The binder covers one face of a helix, running from a leucine and two arginines past a methionine to a pair of glutamates, plus a nearby loop arginine. This surface belongs to a plasmid stabilization system protein from Myxococcota.

Target: MQLELTLRARAEAMEATAWYLEEGELELGLRFAKELKRTFERIVANPFAWTELGSGVRRALVRGFPYAVLYAVEAERIEVFAIMHQRRHPDQWKR

Starting nanobody: DVQLVESGGGLVQPGGSLRLSCAASESLAGIKVVAWYRQGPGEQRELVAVIATQNVTLYADSVKGRFTISRDNAKNMVYLLMSNLRPEDTAVYYCNRLYRDPWGQGTQVTVSS

Modelled complex:
């Protein structure tokens, strides 16, 4: 089962990584990118491990960072449609 | 606090080119990502092109190879060069950070014979 990111989710990952590179130097940005990748790997390994938020939407936390990966499991793939800072309203990805 | 103002839209024939401009009210150097979006009649606003620092870019599949986003931090400008335009590219185009309220007025692009 393959994991795919929407264009929006890819852009959000870029923004978050760029933010950590600027605020916390190169090492923090690289650590965020690595932990984000690990989060995708955990989702692929067990797509139903995280609690459904409704309407087929699931949320996996990026360990050590205040970000969550929002995804859905489709017939033959996993679609990541948002990567959001946890202080934002859970429904902001719908806008 | 940062305002982004779109301009450069217009009427163009299919196959034509147009360059949209996005002027920032403050320094772009502090803005990690800027994107162009478009909204056709009765449609939701969709992401078209994204640029981060140092020419890291992303594009919607529908515009790859035809549109080029660029940024000039010294001029506080972001551009969208649109080539080989098609009627389905007709929309109001917006420039913004990633989905931040408020949105600008946008600039109309109309591709018609």
């Amino acid at each position: 089962m393959q994991l795919e990111l929407t264009l929006r989710a890819r852009a959000e990952a870029m923004e978050a990584t760029a933010w950590y590179l600027e605020e916390g130097e190169l090492e923090l940005g690289l650590r965020f990118a690595k932990e984000l990748k690990r989060t995708f790997e955990r989702i692929v390994a067990n797509p139903f491990a995280w609690t459904e938020l409704g309407s087929g939407v699931r949320r996996a936390l990026v360990r050590g960072f205040p970000y969550a990966v929002l995804y859905a499991v489709e017939a033959e793939r996993i679609e990541v449609f948002a990567i959001m800072h946890q202080r934002r309203h859970p429904d902001q990805w719908k806008r | 606090d940062v305002q982004l103002v779109e301009s450069g839209g217009g009427l163009v024939q299919p196959g034509g080119s147009l360059r949209l401009s996005c002027a920032a009210s403050e320094s772009l150097a502090g803005i990690k990502v800027v994107a162009w979006y478009r909204q056709g009649p009765g449609e939701q606003r969709e992401l078209v092109a994204v640029i981060a620092t140092q020419n890291v870019t992303l594009y919607a599949d529908s515009v790859k190879g035809r549109f080029t986003i660029s940024r000039d931090n010294a001029k506080n400008m972001v551009y969208l060069l649109m080539s080989n335009l098609r009627p389905e590219d007709t929309a109001v185009y917006y420039c913004n950070r990633l989905y931040r309220d408020p949105w600008g007025q946008g600039t109309q692009v109309t591709v018609s014979s």

All structures and binding effects described here are computed predictions rather than measurements. Numbering runs sequentially along each chain, without an antibody scheme. Mutated residues belong to the binder and their contact partners to the target. Each round modifies the working design, the best so far, and is compared with it; only improvements carry forward.

## Round 1

Q: What comes of threonine 53 to serine and tyrosine 59 to phenylalanine? Thr53 has no stable contact, and Tyr59 grazes target Leu7.

A: Both together are predicted to be harmless, but are not kept. Ser53 and binder Gln54 gain hydrogen bonds to target Glu22, without evident benefit.

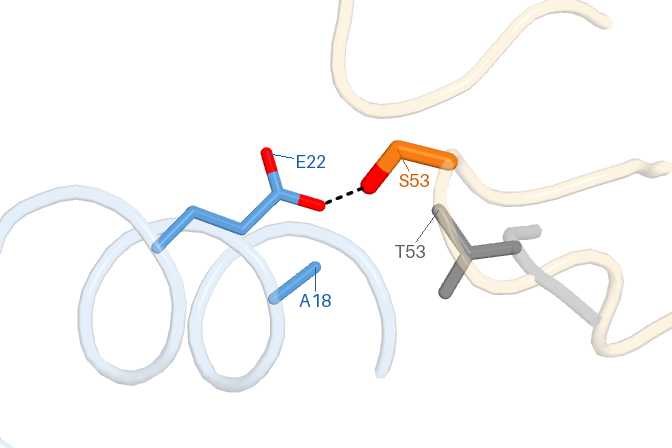
Threonine 53 to serine, old side chain gray and new orange, with target Ala18 and Glu22 in blue. Only one of the repeated predictions is pictured each time, with dashes for its possible hydrogen bonds; only those that persist from model to model count as bonds in the text.

## Round 2

Q: What about glutamine 54 to arginine, tyrosine 99 to asparagine and aspartate 101 to glutamate? Only Tyr99 has a regular partner, target Arg8.

A: Predicted affinity falls. The binder cannot be placed reliably, so contacts offer no explanation.

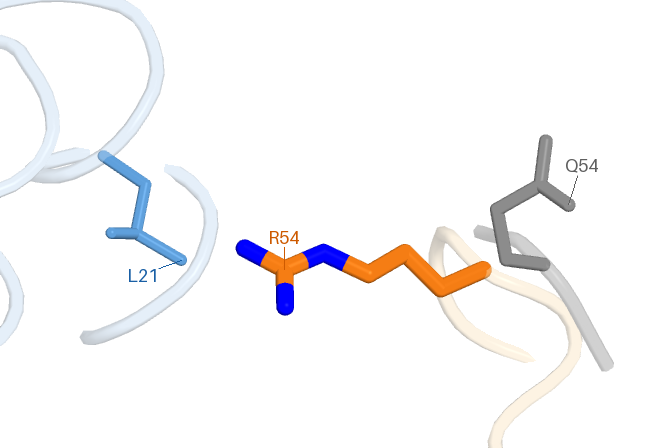
Glutamine 54 to arginine near target Leu21, overlaid on the earlier pose.

## Round 3

Q: How do valine 33 to glutamine and valine 56 to alanine fare? The valines rest against target Glu15 and Met14, respectively.

A: The variant ranks far worse. Its placement is uncertain, but alanine may be too short to cover Met14.

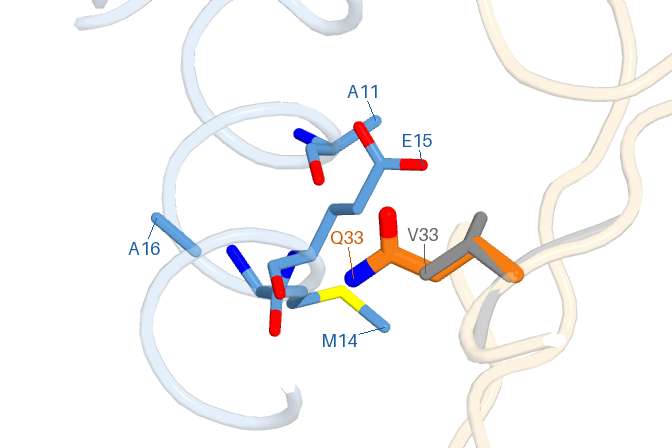
Valine 33 to glutamine near target Met14 and Glu15, overlaid on the earlier pose.

## Round 4

Q: What follows alanine 52 to threonine, tyrosine 99 to serine and aspartate 101 to asparagine? Ala52 brushes target Met14, Tyr99 meets Arg8, and Asp101 lacks a partner.

A: A large predicted loss follows, with no dependable structure. Branched threonine might crowd the space beside Met14.

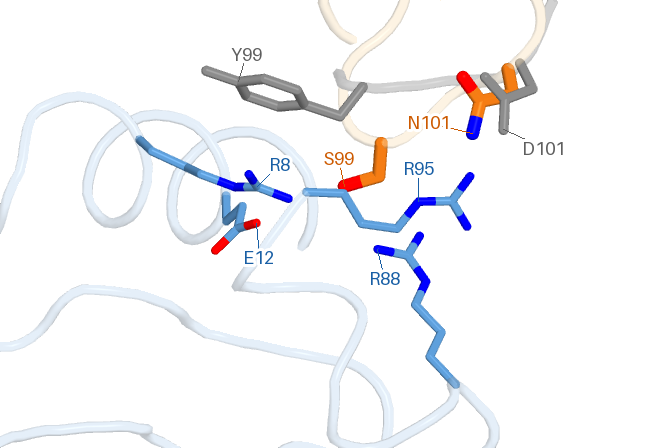
Tyrosine 99 to serine and aspartate 101 to asparagine near target Arg8 and Arg88, overlaid on the earlier pose.

## Round 5

Q: What do arginine 100 to tyrosine and aspartate 101 to isoleucine do? Arg100 forms a salt bridge with target Glu15 but lies near like-charged Arg88.

A: Predicted affinity falls sharply. The geometry is unresolved; two hydrophobic replacements may suit these charged surroundings poorly.

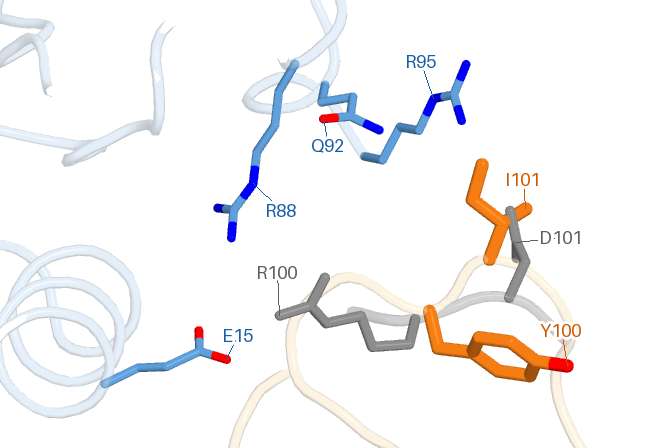
Arginine 100 to tyrosine and aspartate 101 to isoleucine near target Glu15 and Arg88.

## Round 6

Q: What about valine 33 to asparagine and leucine 58 to serine? Val33 touches target Glu15, while Leu58 spans Leu7, Arg10, Ala11 and Met14.

A: The pair is predicted to be very damaging. No reliable complex emerges, possibly because both mutations remove nonpolar packing.

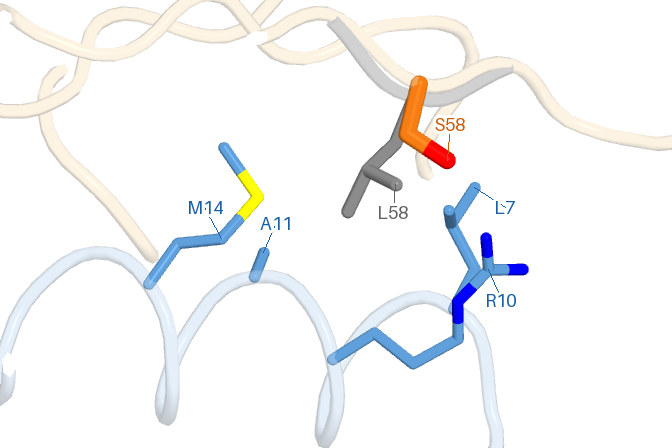
Leucine 58 to serine near target Leu7, Arg10 and Met14, overlaid on the earlier pose.

## Round 7

Q: How do lysine 32 to tyrosine, tyrosine 99 to glutamine and aspartate 101 to glutamate fare? Lys32 lies along target Ala18 and Trp19 and pairs with Glu22; Tyr99 meets Arg8.

A: The variant ranks worse. Its orientation is doubtful, but losing the lysine's salt bridge plausibly contributes.

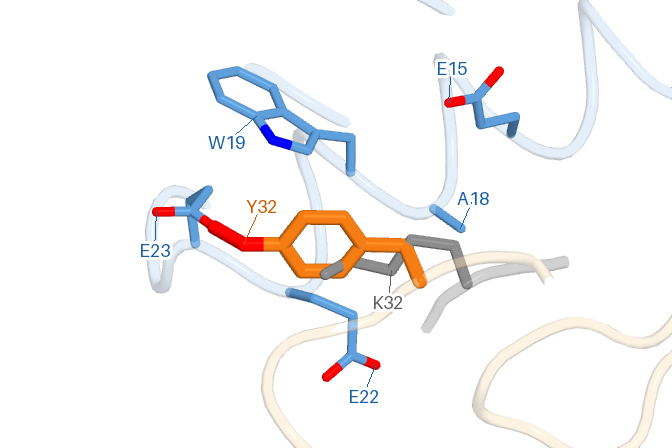
Lysine 32 to tyrosine near target Trp19 and Glu22.

## Round 8

Q: What follows leucine 58 to aspartate and aspartate 101 to glycine? Leu58 covers target Leu7, Arg10, Ala11 and Met14; Asp101 has no lasting contact.

A: Predicted affinity rises, and both are kept. Asp58 gives up Ala11 and Met14 but forms a salt bridge with Arg10, which also hydrogen-bonds to the binder's Tyr59 backbone. These bonds may outweigh the loss of binder Arg100's bridge to Glu15. Gly101 remains unengaged.

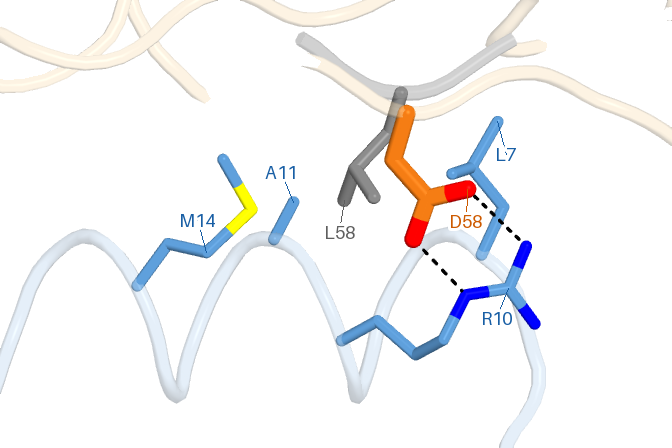
Leucine 58 to aspartate near target Leu7 and Arg10.

## Round 9

Q: What about lysine 32 to valine, tyrosine 59 to aspartate and leucine 98 to lysine? Lys32 pairs with target Glu22, Tyr59's backbone bonds to Arg10, and Leu98 covers Ala11, Glu12 and Glu15.

A: The predicted loss is large. Without a trustworthy structure, lost charge pairing and lost leucine packing are only suspects.

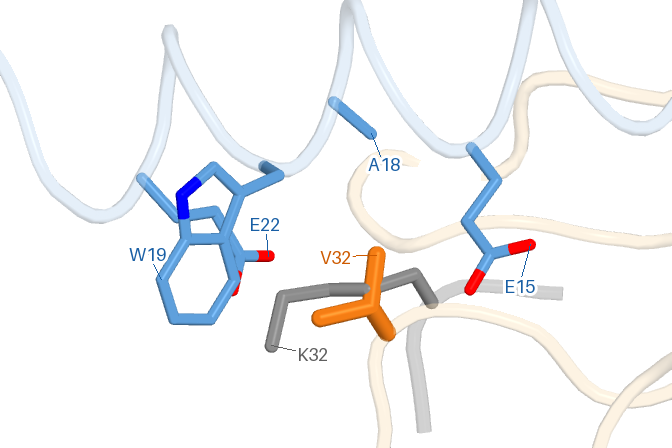
Lysine 32 to valine near target Ala18 and Glu22.

## Round 10

Q: What do alanine 52 to serine and tyrosine 59 to phenylalanine do? Ala52 skims target Met14, and Tyr59's backbone bonds to Arg10.

A: They bring a large predicted gain and join the working design. Ser52 settles against Met14, while Phe59 only grazes Leu7 and Arg10. Binder Thr53 and Gln54 hydrogen-bond to Glu22, and Lys32 trades some packing for a salt bridge with Glu23. Round 1 included Phe59 without benefit, so serine seems the likelier cause, though it is never tested alone.

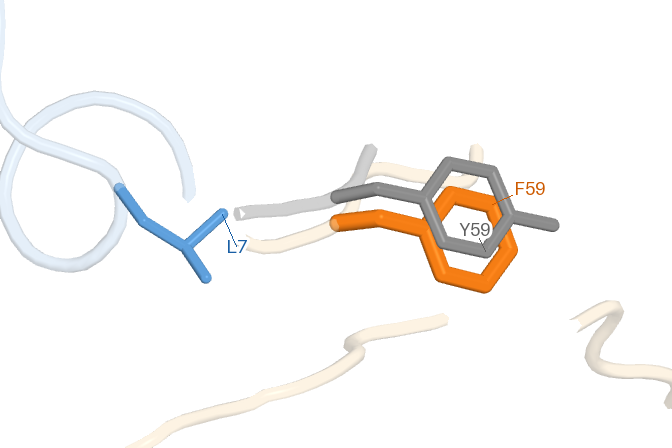
Tyrosine 59 to phenylalanine near target Leu7.

## Round 11

Q: How do threonine 53 to isoleucine, valine 56 to proline and aspartate 58 to arginine fare? Their respective target partners include Glu22, Met14 and Arg10.

A: Predicted affinity falls steeply. Placement is unclear, but Arg58 could repel Arg10, isoleucine lacks threonine's hydroxyl, and proline may distort the backbone.

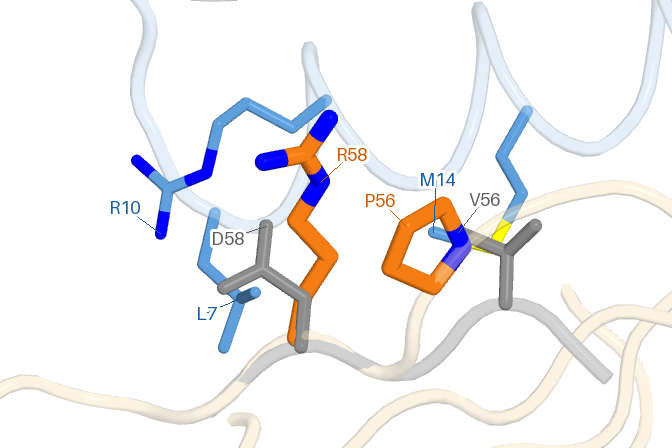
Aspartate 58 to arginine and valine 56 to proline near target Arg10 and Met14, overlaid on the earlier pose.

## Round 12

Q: What comes of threonine 53 to serine, asparagine 55 to glycine and tyrosine 99 to glutamate? Thr53 bonds to target Glu22, Asn55 lacks a partner, and Tyr99 now bonds to Glu15 and leans on Arg88.

A: The trio ranks better and is kept. Glu99 forms a salt bridge with Arg88, a plausible source of the predicted gain. Ser53 preserves the Glu22 bond, Gly55 stays unengaged, and binder Lys32 regains packing against Glu22.

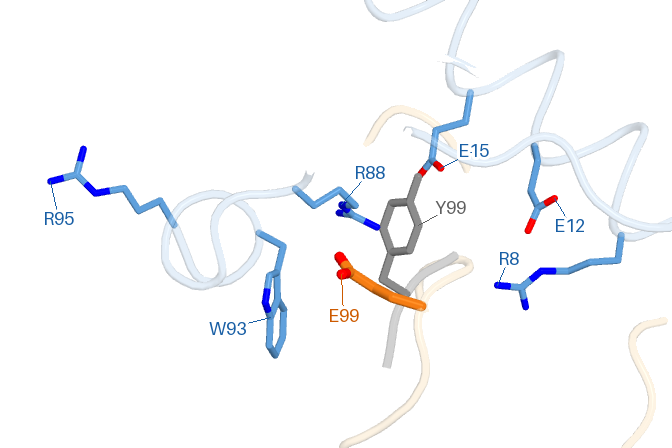
Tyrosine 99 to glutamate near target Arg8, Glu15 and Arg88.

## Round 13

Q: What about glutamine 54 to alanine and aspartate 58 to leucine? Gln54 touches target Ala18 and Leu21 and bonds to Glu22; Asp58 pairs with Arg10.

A: The variant ranks far worse. Ala54 scarcely reaches Glu22, and Leu58 recovers packing, but Arg10 loses its salt bridge and backbone bond. Binder Glu99 switches to target Arg8 and binder Arg100 rejoins Glu15, apparently without compensating.

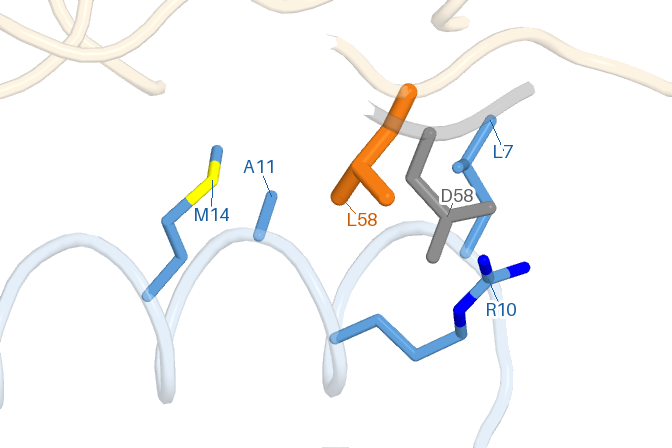
Aspartate 58 to leucine near target Arg10 and Met14.

## Round 14

Q: What follows lysine 32 to valine, valine 33 to tyrosine and phenylalanine 59 to alanine? Lys32 pairs with target Glu22 and Glu23, Val33 touches Met14 and Glu15, and Phe59's backbone now bonds to Arg10.

A: The set is predicted to be very harmful. No clear arrangement emerges; lost salt bridges or crowding by tyrosine could be responsible.

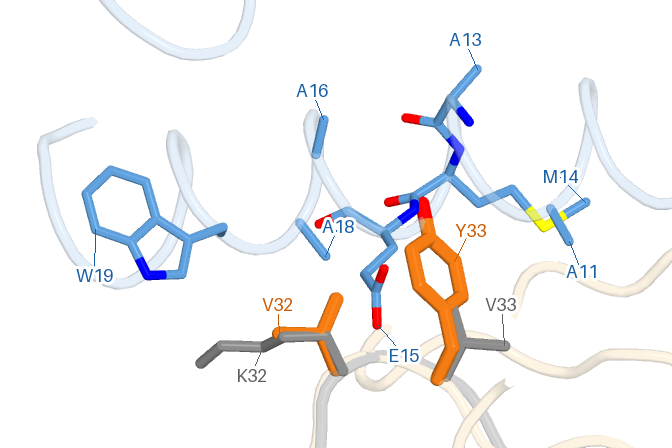
Lysine 32 to valine and valine 33 to tyrosine near target Glu15 and Trp19, overlaid on the earlier pose.

## Round 15

Q: How do serine 53 to threonine and aspartate 58 to leucine fare? Ser53 bonds to target Glu22, and Asp58 pairs with Arg10.

A: Predicted affinity falls greatly. Thr53 keeps its hydrogen bond, which points toward Leu58: wider packing seemingly cannot replace the salt bridge and neighbouring backbone bond to Arg10.

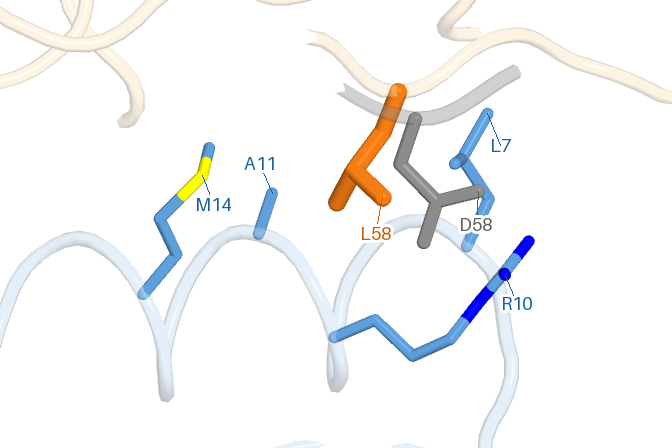
Aspartate 58 to leucine beside target Leu7, Arg10, Ala11 and Met14.

## Round 16

Q: What about aspartate 58 to methionine, phenylalanine 59 to tryptophan and arginine 97 to valine? Asp58 and Phe59 hold target Arg10; Arg97 has no consistent partner.

A: A large predicted loss results. Met58 packs as leucine did, Trp59 brushes Leu7 and Arg10, and Val97 grazes Glu15. Losing the bonds to Arg10 probably contributes, as may binder Gln54's lost packing.

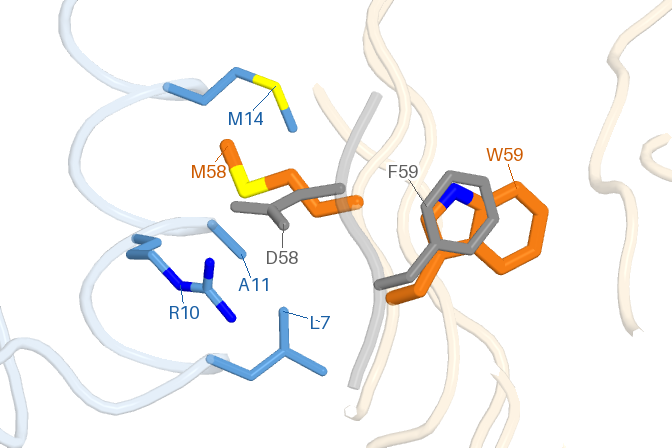
Aspartate 58 to methionine and phenylalanine 59 to tryptophan near target Leu7 and Arg10.

## What the target wants

The best design comes from round 12 and ranks far better than the start, carrying Ser52, Ser53, Gly55, Asp58, Phe59, Glu99 and Gly101 in a confidently modelled complex.

Final nanobody: DVQLVESGGGLVQPGGSLRLSCAASESLAGIKVVAWYRQGPGEQRELVAVISSQGVTDFADSVKGRFTISRDNAKNMVYLLMSNLRPEDTAVYYCNRLERGPWGQGTQVTVSS

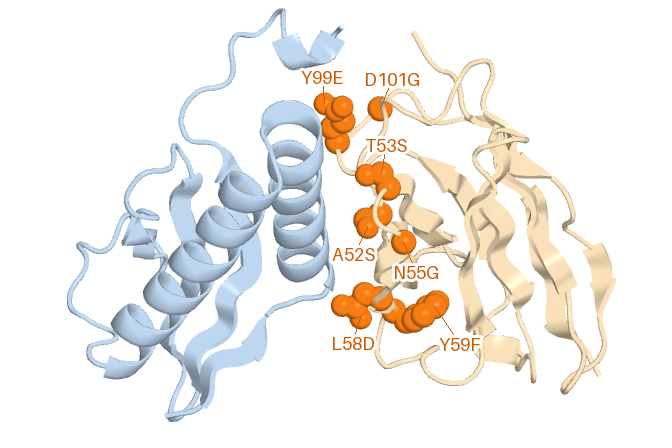
The final complex, target pale blue and binder pale orange, with mutated side chains as orange spheres.

The predictions favor complementary charges around a closely packed centre. Binder Asp58 pairs with target Arg10, Glu99 with target Arg88, and Lys32 with target Glu22 and Glu23. Binder Ser53 and Gln54 add hydrogen bonds to Glu22. Nonpolar Val33, Leu47, Val50, Val56 and Leu98, with small Ser52, cover the target helix from Leu7 to Glu15.

They disfavor replacing the acid at binder position 58 with a hydrophobic or positive residue, removing the charge at 32, and putting polar or bulky side chains at 33. Because mutations always come in groups, these single-position preferences remain inferences.